User: The target is a bacterial protein containing an HNH endonuclease signature motif, possibly just one domain of it: MFGLGRHKSYITKEGYKQKYKPKSPEAREDGYVAVHRDVASRKIGRPLRANEVVHHRDGNKLNNRPSNLQVMTRKQHWRVHHPKNI

The starting binder is a nanobody: EVQLVESGGGLVQPGGSLRLSCAASGFDDFYDYAIGWVRRAPGKGEELVARIFPFEGRTSYADSVKGRFTISADISKNTAYLQMNSLRVEDTAVYYCARIRIDWDTDDDTVDYWGQGTLVTVSS

How does it sit on the target?

Expert: All three binding loops take part. With each chain numbered sequentially, the binder's CDR1 places Y31 against target K43, P66 and S67, while D29 and D32 pair with target R65. In CDR2, F55 and E56 meet target R42. In CDR3, W104 rests on target V39, R65 and P66, D105 pairs with target K17, and D107 with target K19, K21 and R42. All structures and outcomes here are computed, and none has been measured.

User: The first round replaces E with N at position 56, where the glutamate lies against target R42 and forms a salt bridge with it. Is this variant predicted to be the better binder?

Expert: No, it is predicted to be far worse than the start, and has no reliable placement on the target. Asparagine is shorter and neutral, so losing the charge pair is a likely cause.

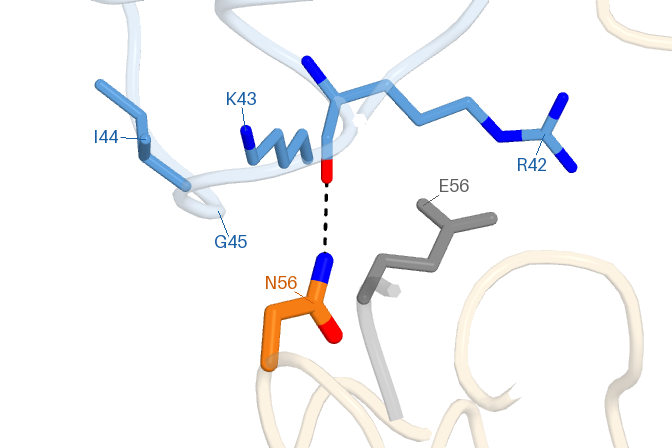
E to N at position 56 near target R42, K43, I44 and G45, with the old side chain gray, the new one orange and target residues blue. These views use one predicted model apiece and draw its polar contacts as dashes; a bond that most other predictions lack is treated as absent in the text.

User: Binder W104 covers target V39, R65 and P66 and makes a backbone hydrogen bond to K19. Does W to R at position 104 leave binding intact?

Expert: No, it severely impairs predicted binding, and no dependable pose emerges. Arginine probably suits this patch poorly because it trades an aromatic surface for positive charge beside target R65.

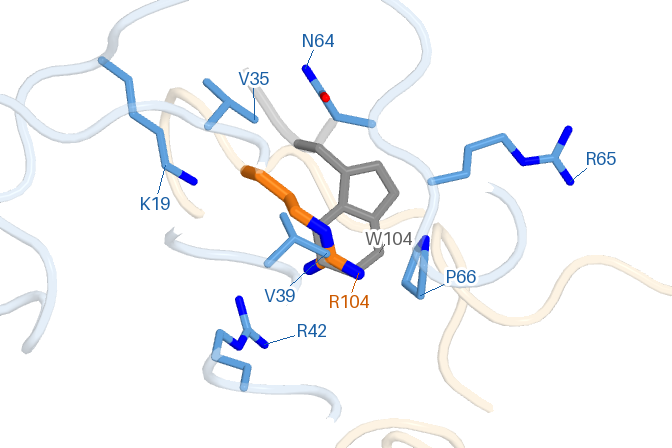
W to R at position 104, overlaid on the earlier pose, with target K19, V39, R65 and P66.

User: Binder D32 touches target R65, P66 and S67, with a salt bridge to R65 and hydrogen bonds to the backbone and side chain of S67. Would you keep D to L at position 32 or drop it?

Expert: Drop it; modelled binding suffers greatly, leaving the binder's position uncertain. A leucine side chain can supply neither the charge nor the hydrogen bonds, which likely explains the loss.

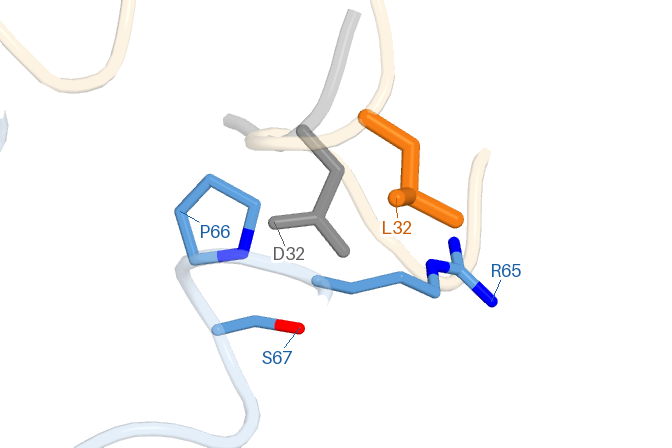
D to L at position 32, overlaid on the earlier pose, with target R65, P66 and S67.

User: Binder Y33 has no consistent target contact. Does Y to R at position 33 cost us anything?

Expert: Yes, a great deal of predicted binding is lost, and no convincing complex forms. Positive charge near target R65 may be unwelcome, or the loop may change shape.

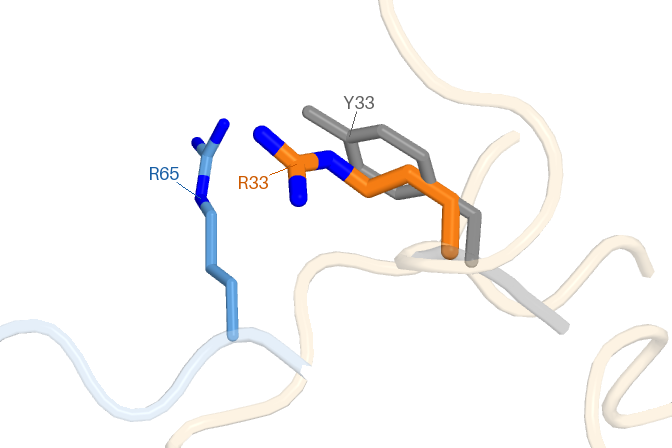
Y to R at position 33, with target R65.

User: Binder R58 sits near the similarly charged target R42. True or false: R to N at position 58 changes binding very little.

Expert: False; computed binding deteriorates sharply, with no trustworthy pose. Removing a repulsion would ordinarily help, so the contacts don't explain this.

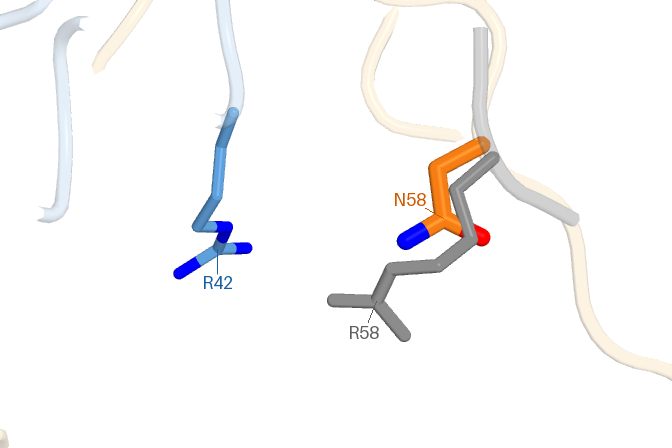
R to N at position 58, overlaid on the earlier pose, with target R42.

User: Next is E to R at position 56, reversing the charge that pairs with target R42. Is that predicted to bind better?

Expert: No, it is predicted to be worse than the start. The arginine touches target I44 and G45 instead and hydrogen bonds to the I44 backbone. Binder W104 gains contact with target R42, but binder Y31 leaves K43, P66 and S67. The new contacts apparently cannot repay those losses and the missing salt bridge.

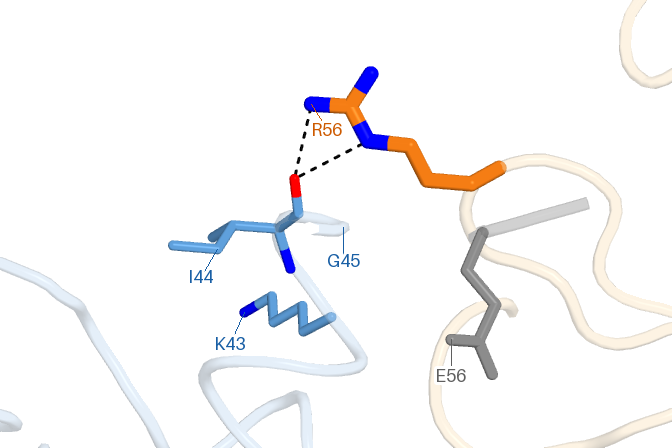
E to R at position 56, with the old binder overlaid on the new pose beside target K43, I44 and G45.

User: Does W to Y at position 104, the ring over target V39, R65 and P66, leave binding intact?

Expert: No, it impairs predicted binding. Tyrosine retains those contacts and the backbone bond to target K19, and binder D29 gains a hydrogen bond to target S67. The contacts alone don't account for the decline.

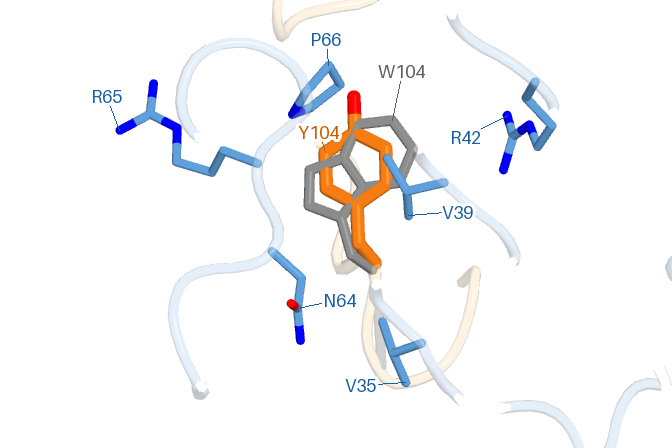
W to Y at position 104, with target V35, V39, R65 and P66.

User: And W to F at position 104, on that same patch of target V39, R65 and P66: keep it or drop it?

Expert: Keep it; predicted binding improves, making this the best design so far. Phenylalanine preserves the same contacts, including the backbone bond to target K19. Since it outranks tryptophan, tyrosine and arginine, the patch seems to prefer a compact ring without polar groups.

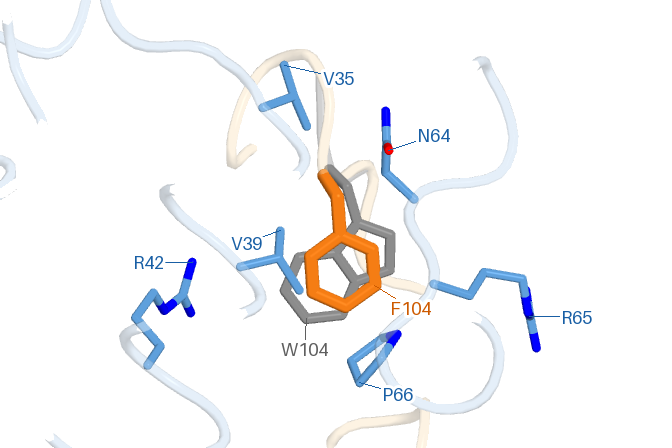
W to F at position 104, with target V35, V39, R65 and P66.

User: With F104 carried forward, does R to N at position 101 cost us anything? That CDR3 arginine has no regular target contact.

Expert: No, the design gains predicted binding and becomes the best so far. Asparagine makes no lasting contact either, so the effect looks indirect, perhaps through loop shape or less positive charge near target R65.

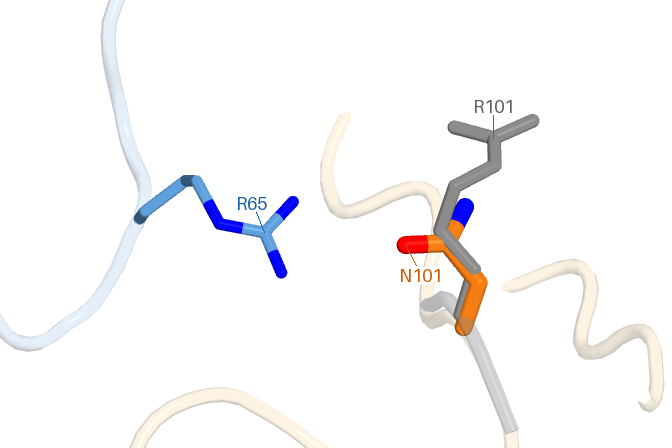
R to N at position 101, with target R65.

User: We now carry N101 and F104. Binder F55 lies against target R42, K43 and P66. True or false: F to M at position 55 changes binding very little.

Expert: False; modelled binding deteriorates badly. Methionine reaches the same residues, while binder D29 gains contact with target S67 and binder D107 stops packing against target K21. A flexible chain may cover this surface less well than a flat, rigid ring.

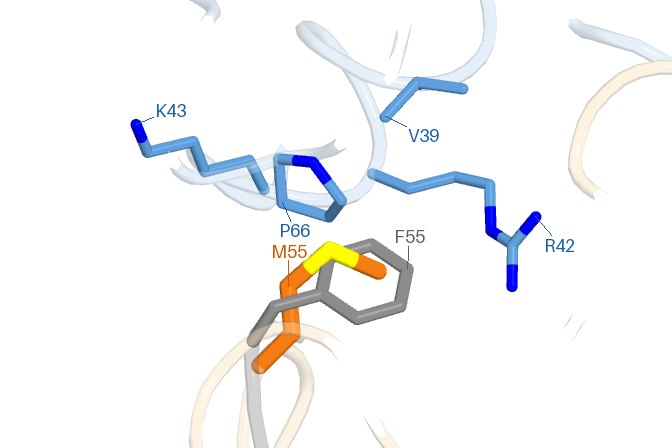
F to M at position 55, with target V39, R42, K43 and P66.

User: This round takes N to E at position 101, where asparagine has no stable target partner. Is the variant predicted to be the better binder?

Expert: No, it is predicted to be far worse than the best design so far. Glutamate does form a salt bridge with target R65, and binder D29 meets target S67, but binder D107 loses its packing on target K21. An added charge pair is no guarantee of improvement, and this one may disturb the loop.

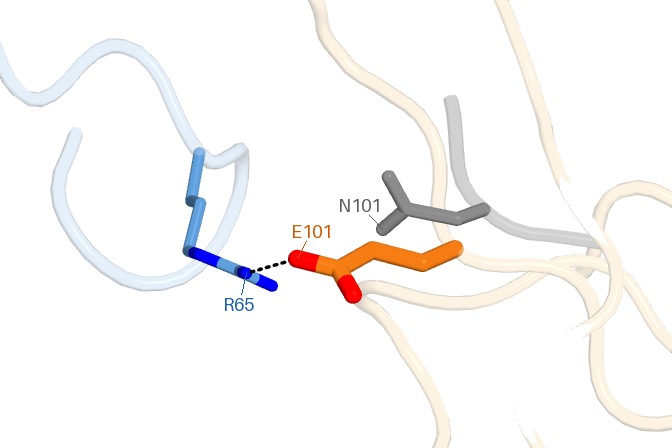
N to E at position 101, with target R65.

User: Does R to E at position 58, reversing the positive charge near target R42, leave binding intact?

Expert: No, it greatly impairs computed binding. Glutamate finds no steady partner, not even R42. Again binder D29 gains target S67, and the packing of binder D107 on target K21 disappears. With asparagine also faring poorly, R58 may have a structural role that its contacts don't reveal.

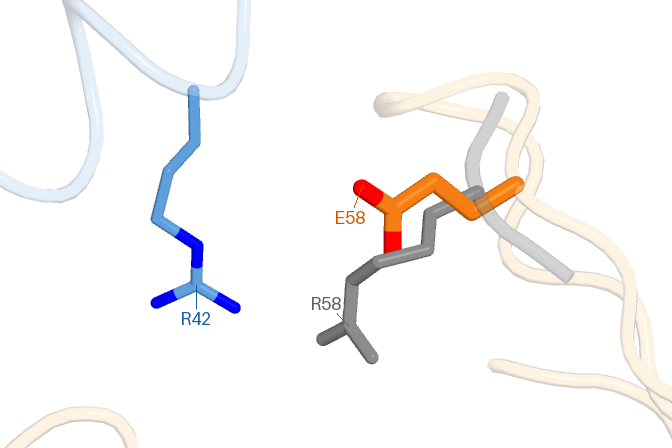
R to E at position 58, with target R42.

User: Would you keep or drop E to Q at position 56, the salt bridge partner of target R42?

Expert: Drop it; predicted binding suffers heavily, and the binder cannot be placed with confidence. Glutamine is close to glutamate in size and shape, which points to the negative charge as the important feature.

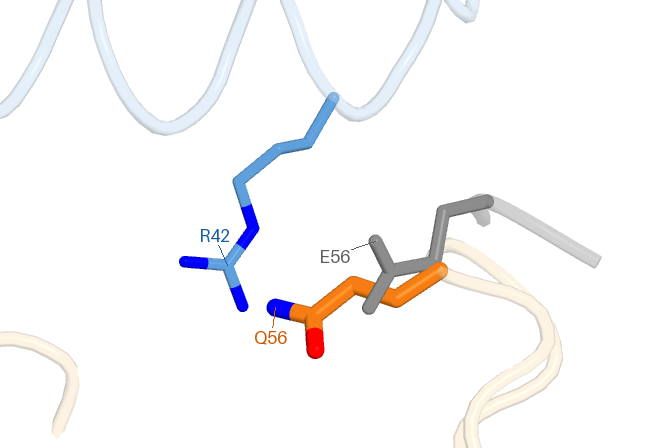
E to Q at position 56, with target R42.

User: Does E to Y at position 56, replacing that same partner of target R42, cost us anything?

Expert: Yes, the expected loss of binding is large, and there is no reliable pose. A ring can stack against arginine, but here that apparently cannot substitute for the salt bridge.

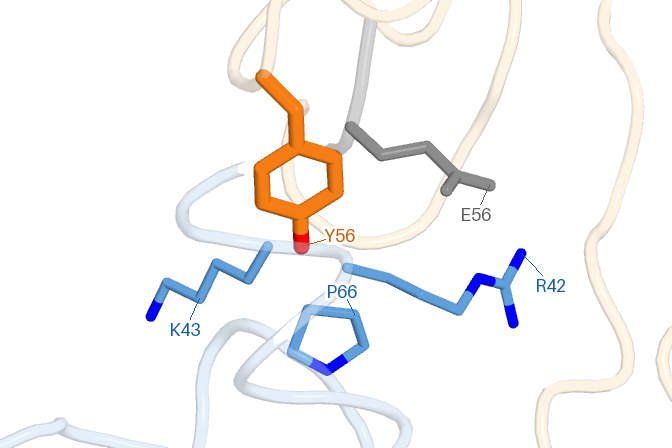
E to Y at position 56, with target R42, K43 and P66.

User: Binder F104 rests on target V39, R65 and P66. True or false: compared with the best design so far, F to Y at position 104 changes binding very little.

Expert: False; predicted binding deteriorates. Tyrosine keeps those contacts and the backbone bond to target K19. Binder D28 and Y33 gain polar interactions with target R65, and binder D29 touches S67, while binder D107 loses its packing on K21. The added hydroxyl may be costly to bury, consistent with the earlier tyrosine result.

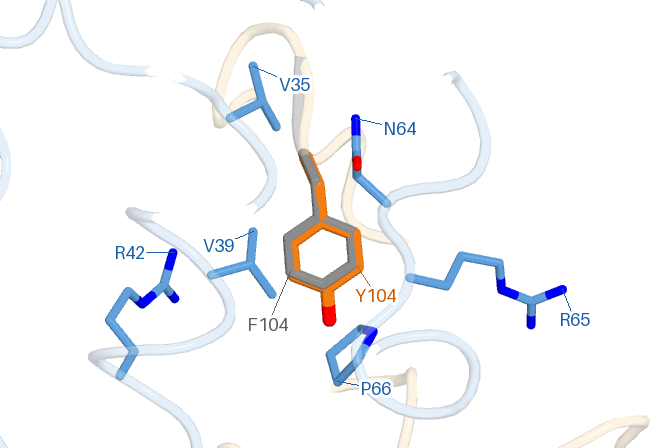
F to Y at position 104, with target V35, V39, R65 and P66.

User: Is N to I at position 101 predicted to give the better binder? The asparagine has no persistent target contact.

Expert: No, it is predicted to be far worse. Isoleucine finds no steady partner either. Binder D28 gains a salt bridge to target R65, and binder D107 no longer packs against K21. Asparagine outranks arginine, glutamate and isoleucine, suggesting that the loop favors a small, neutral, polar residue here.

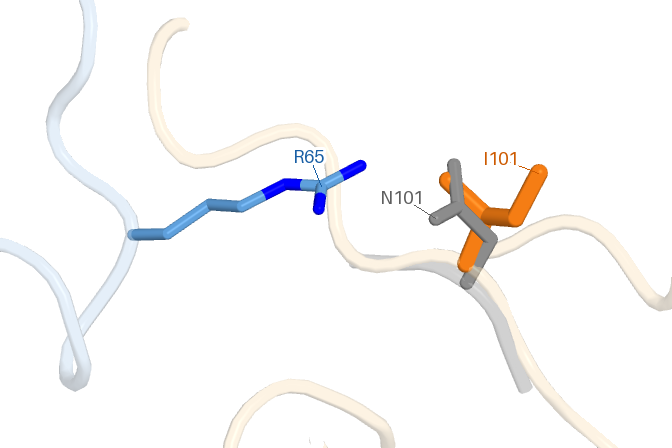
N to I at position 101, with target R65.

User: Binder A34, in CDR1, makes no regular contact with the target. Does A to G at position 34 leave binding intact?

Expert: Yes, and it improves predicted binding, so this becomes the best design so far. Glycine adds no steady contact to explain the gain. Removing the methyl group might let the neighboring loops settle more comfortably.

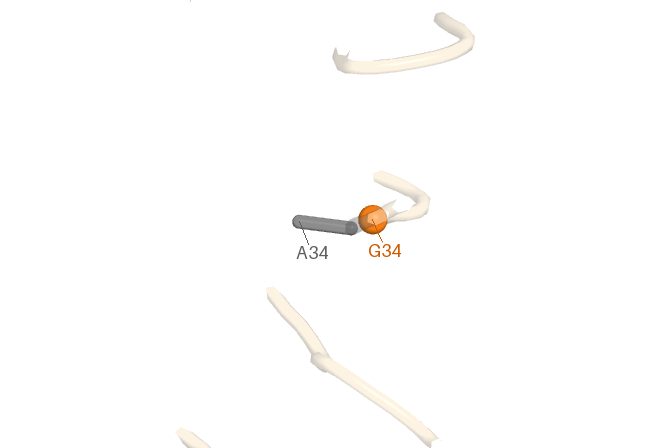
A to G at position 34, with no target residue near enough to be drawn.

User: We now carry G34, N101 and F104. Would you keep or drop Y to F at position 33, where tyrosine has no consistent target contact?

Expert: Either way; predicted binding hardly shifts, and the best design so far retains Y33. Phenylalanine only grazes target R65. The hydroxyl seems dispensable, although the arginine result suggests that the ring, or its lack of charge, matters.

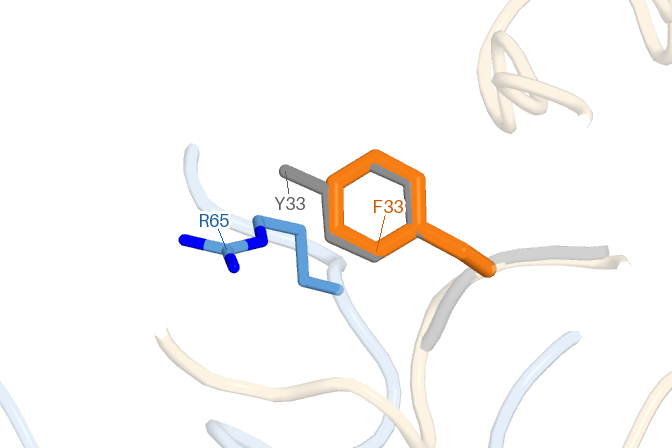
Y to F at position 33, with target R65.

User: Does F to Q at position 55, the ring against target R42, K43 and P66, cost us anything?

Expert: Yes, much of the computed binding is lost, along with any dependable pose. Polar glutamine probably makes a poor cover for proline and the hydrocarbon stems of arginine and lysine. Together with the methionine result, this argues for a ring.

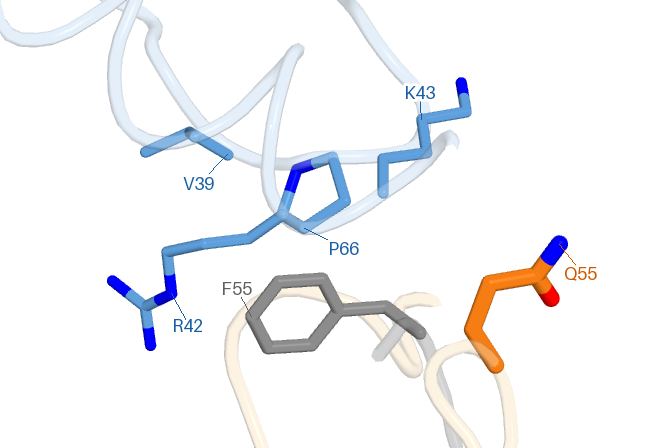
F to Q at position 55, overlaid on the earlier pose, with target V39, R42, K43 and P66.

User: Which design ranks highest overall?

Expert: The one combining A to G at position 34, R to N at position 101 and W to F at position 104: EVQLVESGGGLVQPGGSLRLSCAASGFDDFYDYGIGWVRRAPGKGEELVARIFPFEGRTSYADSVKGRFTISADISKNTAYLQMNSLRVEDTAVYYCARINIDFDTDDDTVDYWGQGTLVTVSS

It is predicted to bind far better than the start, and its interface is modelled with confidence.

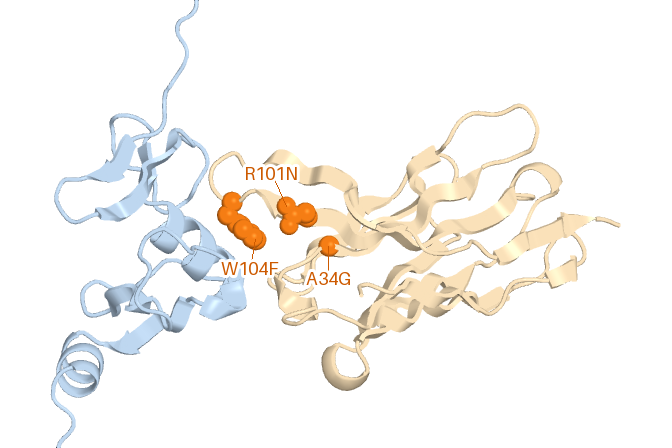
The whole final complex, with the target pale blue, the binder pale orange and the side chains that differ from the start as orange spheres.

User: What does this target want from a binder?

Expert: The predictions favor well-placed acids against its basic surface, with aromatic rings covering the nonpolar patches. On the binder, that means aspartate at 32 for target R65 and S67, glutamate at 56 for target R42, and phenylalanine at both 55 and 104, around target P66. Binder D29, Y31, D105 and D107 also contact the target, though no replacement tests them. Behind the interface, the predictions favor glycine at 34, asparagine at 101, arginine at 58, and tyrosine or phenylalanine at 33.

They argue against removing the acids at 32 and 56, giving up the ring at 55, or putting a hydroxyl or positive charge at 104. They also discourage adding acids simply because the target is basic, since glutamate at either 58 or 101 sharply weakens predicted binding.